Researcher: A loop glutamate stands out in this site, paired with two binder arginines at once. The target is a DUF3077 domain-containing protein, and the design is a 93-residue minibinder.

Target sequence: MPTLKRFSVQGTAVGSEQSIQLDEISILAEPDTLRALGEFLIKAATDMAADGLEHVHLQEVIEGFSHERHVDFIALNRALILPA

Starting binder: GGSFTRIVELPEAILIVEISANPTEVEGYPLHLFVVKIYAYAPSLDRPKEIVLVELSRYKVLGPPDRFERVAKHFIEQGKKLVKEHIEEVKAQ

Co-folded model of the target and the binder:
């Protein structure tokens, strides 16, 4: 297994417009929803490698996204977002 | 920090894209959290005969401070898509 390279997670609390660094993430969802989130991340990584995308938003790619029922996930290409 | 508004006239609505750029820090690097709010003056589902201000969606994205124009271009196009979908939904009821 290859070593997982450095990454970090940012989030905003409900009602906040300030980004904070998170120490851990808990995703509370049914298994099929967790599978769909995993597939989103895999697809985002594929598109970043092929097309050089800087970010991919869950709410732009899945049908039926709703702020009342879901939380947006944003995959960020570390190589393009942070300086070299 | 800063905030910008873009107004786009469309056939059946006026699209409004508001973007604020909130300074932050990720792994010691200065970034902005771009907060995007998308509205339209358009008919609403509950008032289809009136033009009212409707919130269509909102987004947040982290990026380097100089990404404002790229972020704005992206979300103006997303806003046009959301307006079209909204108008079609209003007409379908």
């Amino acid at each position: 297994m290859p070593t997982l390279k450095r990454f970090s997670v940012q989030g905003t609390a409900v009602g906040s417009e300030q980004s904070i660094q998170l120490d851990e993430i808990s995703i509370l969802a049914e298994p099929d929803t967790l599978r769909a989130l995993g597939e989103f991340l895999i697809k985002a990584a594929t598109d970043m490698a092929a097309d050089g995308l800087e970010h991919v938003h869950l709410q732009e790619v899945i049908e039926g996204f709703s702020h009342e029922r879901h939380v947006d996930f944003i995959a960020l290409n570390r190589a393009l977002i942070l300086p070299a | 920090g800063g905030s910008f508004t873009r107004i786009v006239e469309l056939p059946e609505a006026i699209l409004i894209v508001e973007i604020s750029a909130n300074p932050t820090e990720v792994e010691g690097y200065p970034l902005h959290l771009f907060v995007v709010k998308i509205y339209a003056y358009a008919p609403s589902l509950d008032r289809p005969k009136e033009i009212v201000l409707v919130e269509l969606s909102r987004y947040k994205v982290l990026g380097p401070p100089d990404r404002f124009e790229r972020v704005a271009k992206h979300f103006i196009e997303q806003g046009k898509k959301l307006v079209k979908e909204h108008i079609e939904e209003v007409k379908a009821q």

How do they meet?

Modeller: All structures and binding outcomes here are computed, not measured. That glutamate is target Glu54, and its partners are binder Arg67 and Arg70. The binder's second, third and fourth strands supply most other contacts, helped by loops and a helix. Each round mutates the working design, the best so far, and is compared with it.

Researcher: What do Y59H and R70V do?

Modeller: Predicted affinity decreases. On the fourth strand, His59 keeps the tyrosine's packing against target Gln59 and Glu60 and adds a hydrogen bond to that glutamine. On the helix, Val70 gives up the salt bridge to target Glu54. That loss is a plausible cause, though the mutations are not separated.

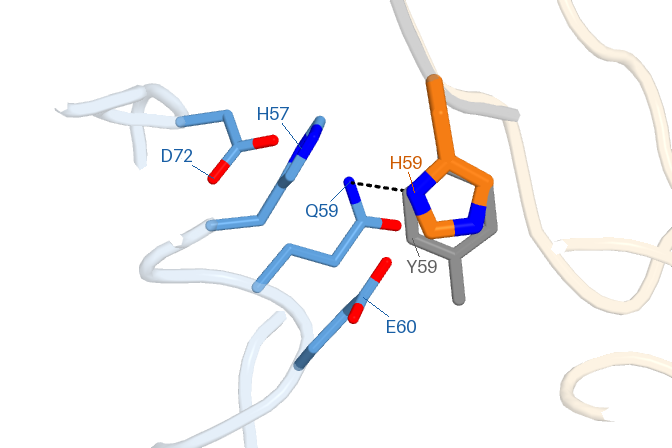
Y59H beside target His57, Gln59 and Glu60, with the old side chain gray, the new one orange and target residues blue. These views use one predicted model apiece and draw its polar contacts as dashes; a bond that most other predictions lack is treated as absent in the text.

Researcher: And E55Q with Y59S?

Modeller: The modelled interaction gets stronger, and both are carried forward. Ser59 trades the tyrosine's packing for a hydrogen bond to target Gln59, while neighbouring binder Arg58 gains one to target His67. Binder position 55, on the same strand, has no lasting contact before or after. A small polar residue may suit position 59, but the gain belongs to the pair.

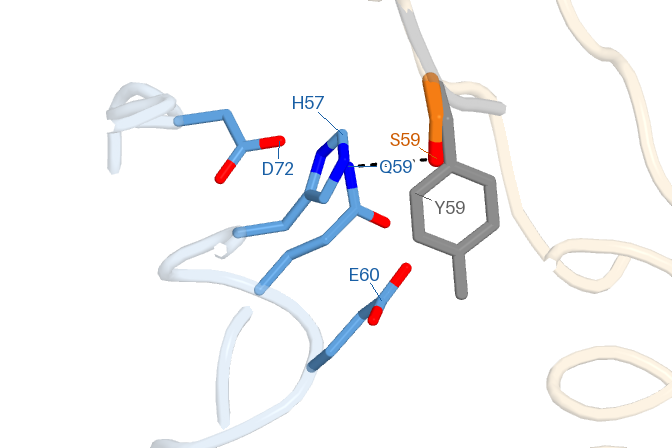
Y59S beside target His57, Gln59 and Glu60.

Researcher: What about G63L, further along that strand?

Modeller: Predicted affinity increases, so Leu63 joins the working design. The glycine only grazes target Ile81, whereas leucine rests against both Ile81 and target His55. It probably buries surface that glycine, lacking a side chain, leaves uncovered.

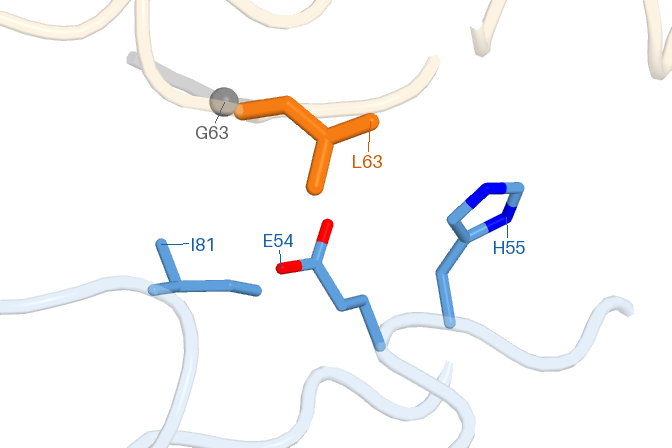
G63L beside target Glu54, His55 and Ile81.

Researcher: How do N22H and E25Q fare on the second strand?

Modeller: Predicted affinity is about the same, and neither is kept. Asn22 hydrogen-bonds to the backbone of target Glu17. His22 bonds to and lies against that residue, but binder Lys37 loses its salt bridge to it, so the effects may cancel. Binder position 25 merely brushes target Gln10 either way.

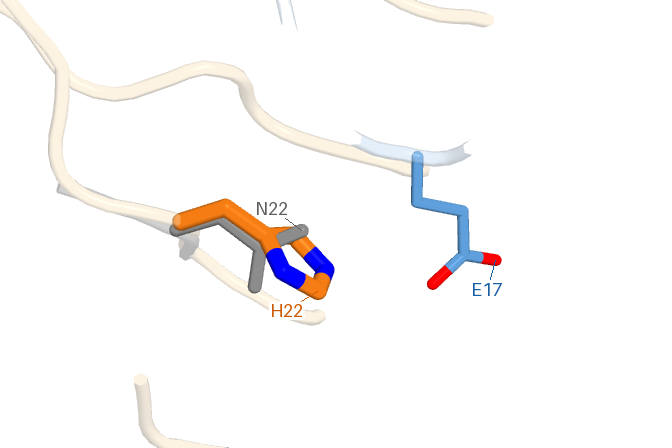
N22H beside target Glu17.

Researcher: S59A together with V61H?

Modeller: This is expected to be a much weaker binder. Ala59 cannot make serine's hydrogen bond to target Gln59. Val61 sits against target His55 and His57, while His61 engages only His57, albeit with a hydrogen bond. Binder Leu63 also comes away from target Ile81. The larger, polar ring may unsettle the fourth strand, but either mutation could be responsible.

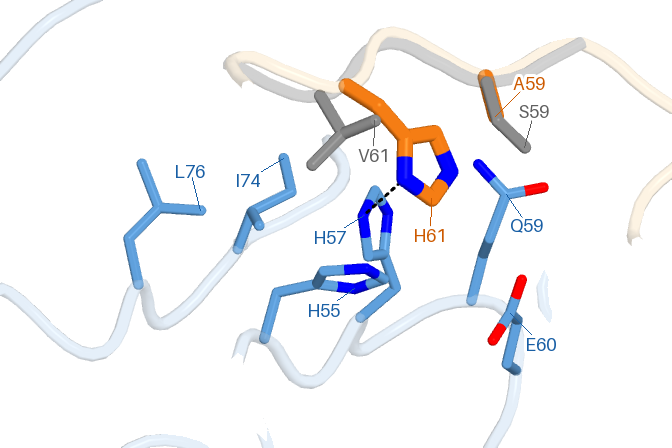
V61H and S59A beside target His55, His57 and Gln59.

Researcher: What happens with L62F and L63A?

Modeller: Predicted affinity decreases sharply. Phe62 retains leucine's contacts with target Gln10 and Leu76 and reaches Ser19 too. Ala63 loses target His55 and scarcely reaches Ile81, undoing the packing that Leu63 brings. This round alone cannot divide the cost between them.

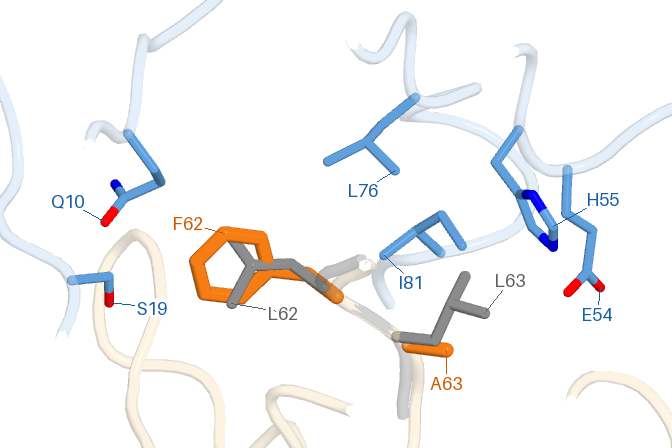
L62F and L63A beside target Gln10, Ser19, His55, Leu76 and Ile81.

Researcher: And V35K with R58N?

Modeller: The modelled interaction holds about level, so the working design stands. On the third strand, Lys35 replaces valine's packing against target Glu17 with a salt bridge and a bond to its backbone, but binder Asn22 and Leu33 lose their contacts there. Asn58 gives up arginine's packing against target His67 yet keeps the bonds to target Gln59 and His67 that come from the binder's backbone.

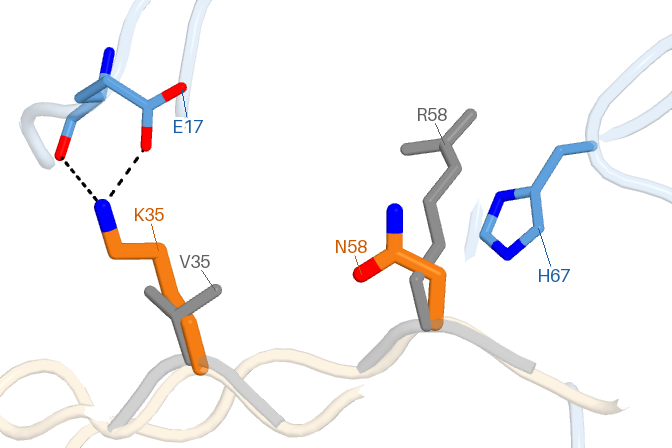
R58N and V35K beside target His67 and Glu17.

Researcher: What of Y29E and S44D?

Modeller: Expected binding hardly changes, and neither is adopted. On the third strand, Glu29 lies against target Leu82 and Pro83 as the tyrosine does. Binder loop position 44 has no stable contact in either form. Leu63 loses its packing with target Ile81, at no evident net cost.

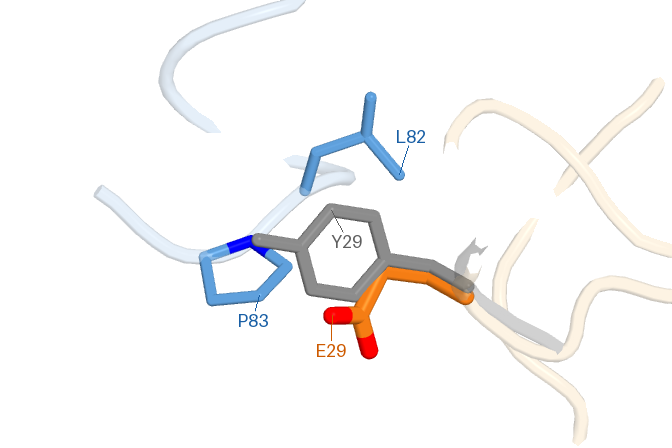
Y29E beside target Leu82 and Pro83.

Researcher: T24I plus R70K?

Modeller: The modelled interaction gets weaker. Ile24, on the second strand, turns a glancing contact with target Ser19 into packing. Lys70 keeps the positive charge but loses the salt bridge to target Glu54. Both rounds replacing Arg70 lower predicted affinity, suggesting that its reach and forked tip matter, although neither changes it alone.

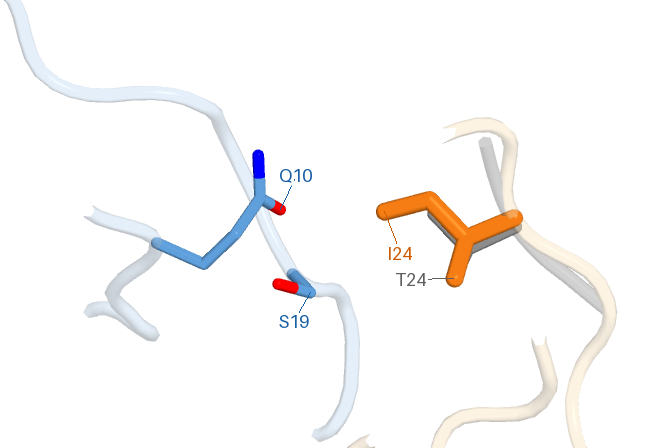
T24I beside target Gln10 and Ser19.

Researcher: How about L62E and Q78F?

Modeller: Predicted affinity stays roughly where it is, and they are set aside. Glu62 keeps target Gln10 and exchanges leucine's contact with Leu76 for packing and a hydrogen bond with Ser19. On the helix, Phe78 covers target Gln59 as well as the Glu60 that glutamine touches.

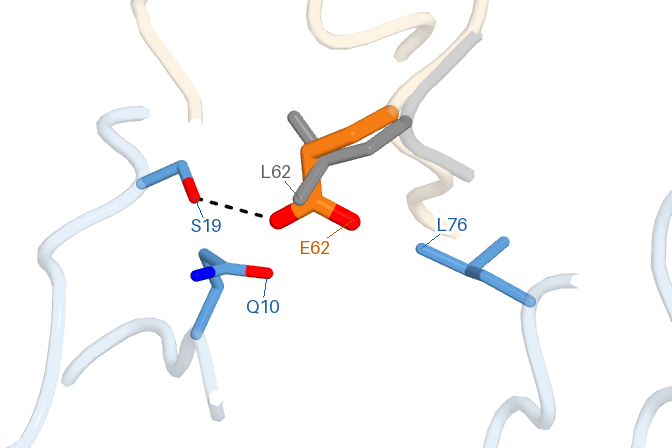
L62E beside target Gln10, Ser19 and Leu76.

Researcher: And Q78N alone?

Modeller: It is expected to bind about equally well, and Gln78 stays. The shorter amide still rests against target Glu60, so this contact seems undemanding about length.

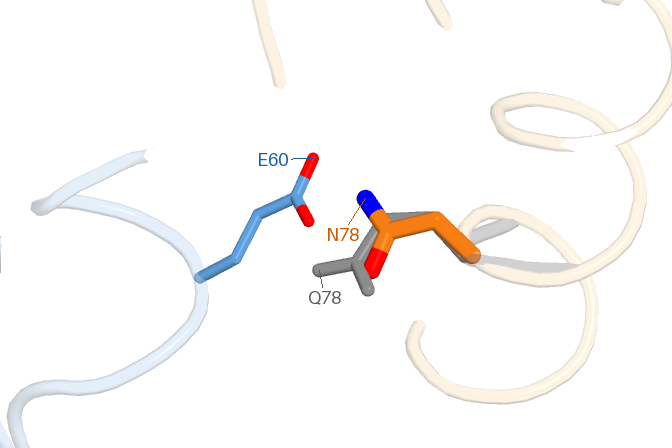
Q78N beside target Glu60.

Researcher: What does R67F do?

Modeller: Predicted affinity decreases greatly. From its loop, Arg67 forms a salt bridge with target Glu54 and a hydrogen bond to the backbone of target Leu80. A phenylalanine side chain can make neither, which is the likely reason. The variant cannot be placed reliably on the target, so its contacts are unknown.

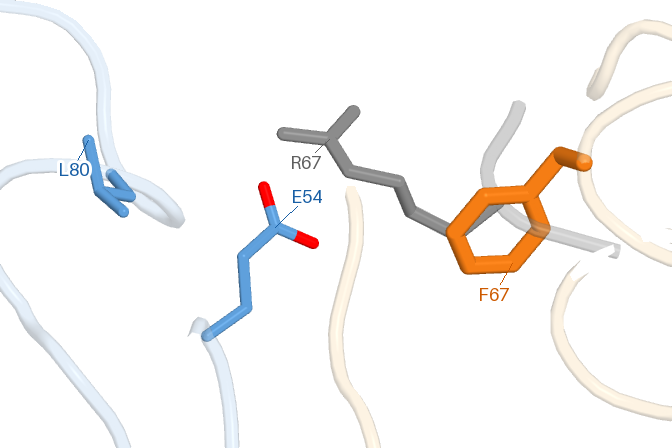
R67F, laid onto the earlier design's pose, beside target Glu54 and Leu80.

Researcher: S59L with L62F?

Modeller: The modelled interaction gets far weaker, and the binding arrangement is too uncertain to read new contacts from. Leu59 lacks the hydroxyl that serine offers target Gln59, and Phe62 adds bulk where leucine meets target Gln10 and Leu76. Both might hinder the fit.

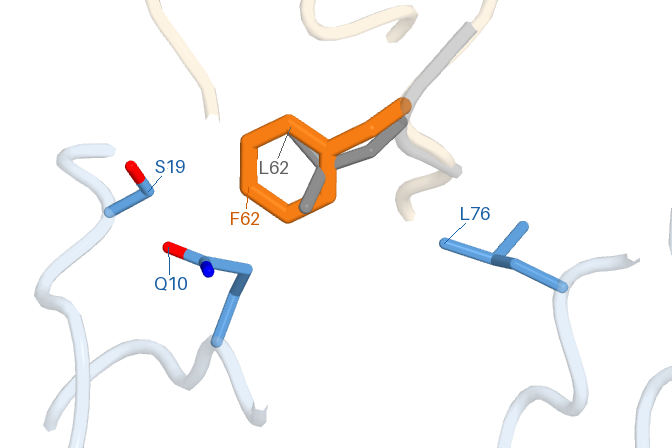
L62F beside target Gln10, Ser19 and Leu76.

Researcher: What about H74R, on the helix?

Modeller: Predicted affinity is essentially unchanged, and His74 remains. Both side chains touch target His55. Arginine replaces histidine's packing and hydrogen bond with target Glu60 by a salt bridge, apparently an even trade.

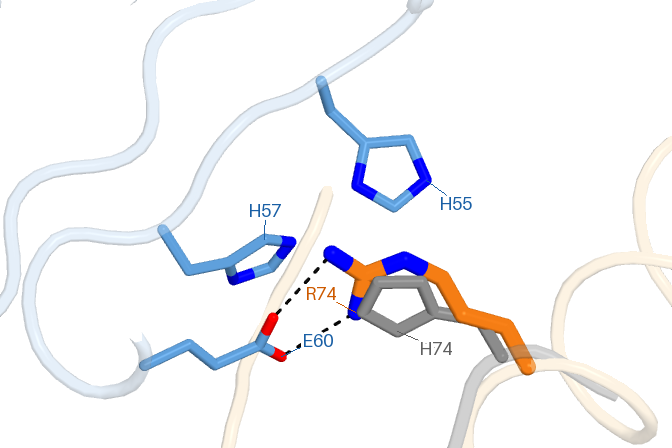
H74R beside target His55, His57 and Glu60.

Researcher: And L62F by itself?

Modeller: It is expected to be a weaker binder. The ring adds target Ser19 to leucine's contacts, while binder Asn22 and Leu33 lose their hold on target Glu17, and binder Glu27 its packing with target Arg6. Those losses also accompany V35K with R58N, so they do not fully explain the drop. Because L62F fares much worse alongside L63A or S59L, each of those probably adds its own penalty.

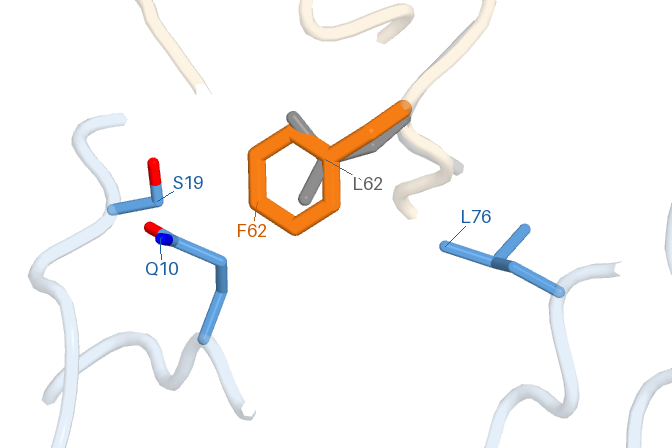
L62F beside target Gln10, Ser19 and Leu76.

Researcher: How do F68G and E85K fare?

Modeller: Predicted affinity increases, and both enter the working design. Neither helix position has a persistent target contact before or after, and binder Arg67 even loses its bond to the backbone of target Leu80. The contacts do not explain this gain.

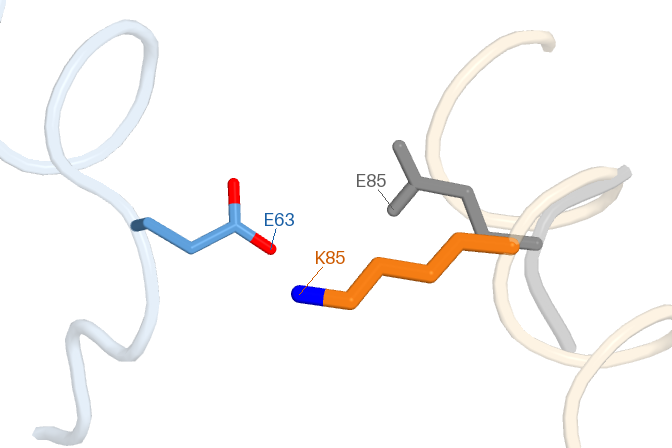
E85K with target Glu63.

Researcher: What does L62V do?

Modeller: The modelled interaction is about as strong, and Leu62 stays. The shorter valine gives up packing against target Gln10 and Leu76, only skimming Ser19, Leu76 and Ile81. Binder Thr24 settles against target Ser19 and Arg67 regains its bond to target Leu80, perhaps compensating.

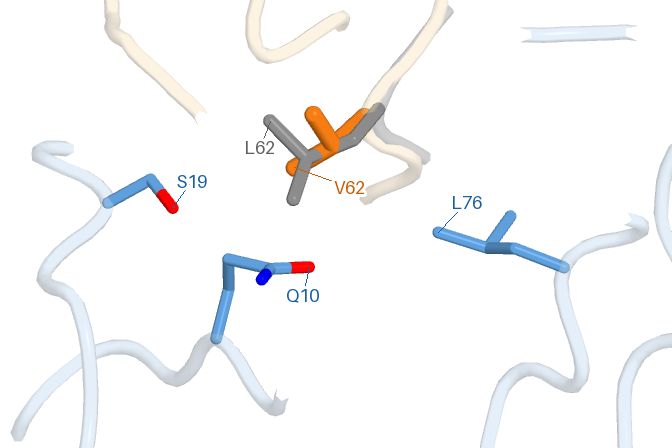
L62V beside target Gln10, Ser19 and Leu76.

Researcher: And Y29E on its own?

Modeller: Predicted affinity barely moves, so Tyr29 is retained. Glutamate again preserves the contacts with target Leu82 and Pro83, suggesting that they need no aromatic ring.

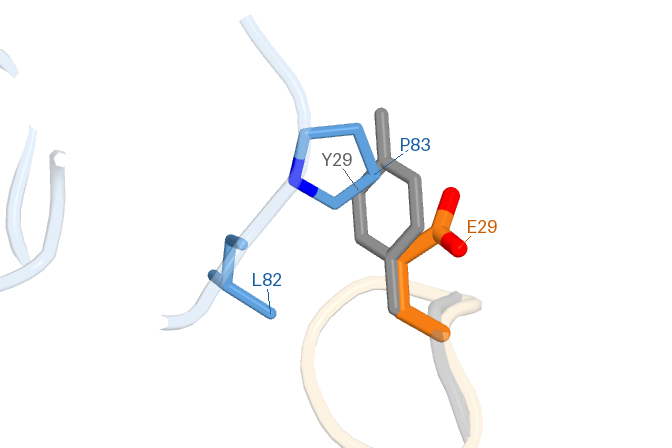
Y29E beside target Leu82 and Pro83.

Researcher: Which design ranks highest overall?

Modeller: The one carrying E55Q, Y59S, G63L, F68G and E85K. It is expected to be a much stronger binder than the start, and its interface is predicted with confidence.

Final binder: GGSFTRIVELPEAILIVEISANPTEVEGYPLHLFVVKIYAYAPSLDRPKEIVLVQLSRSKVLLPPDRGERVAKHFIEQGKKLVKKHIEEVKAQ

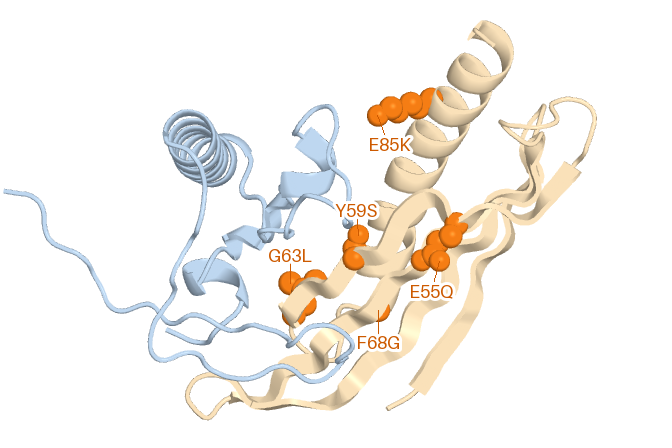
The final complex, with the target pale blue, the binder pale orange and side chains that differ from the start as orange spheres.

Researcher: So what does this target want from a binder?

Modeller: The predictions favor arginines at binder positions 67 and 70, both paired with target Glu54, and a leucine at 63 covering target His55 and Ile81. On evidence from paired mutations, they also favor a small hydrogen-bonding serine at 59 facing target Gln59, and a compact valine at 61 against target His55 and His57.

Binder positions 29, 74 and 78 accept the alternatives tried, and new polar bonds to target Glu17 bring no net predicted gain. Position 62 takes leucine or valine, and even glutamate alongside Q78F. The predictions argue against phenylalanine at 62 or 67 and, less directly, against shrinking Leu63, replacing Arg70, or putting leucine at 59 or histidine at 61.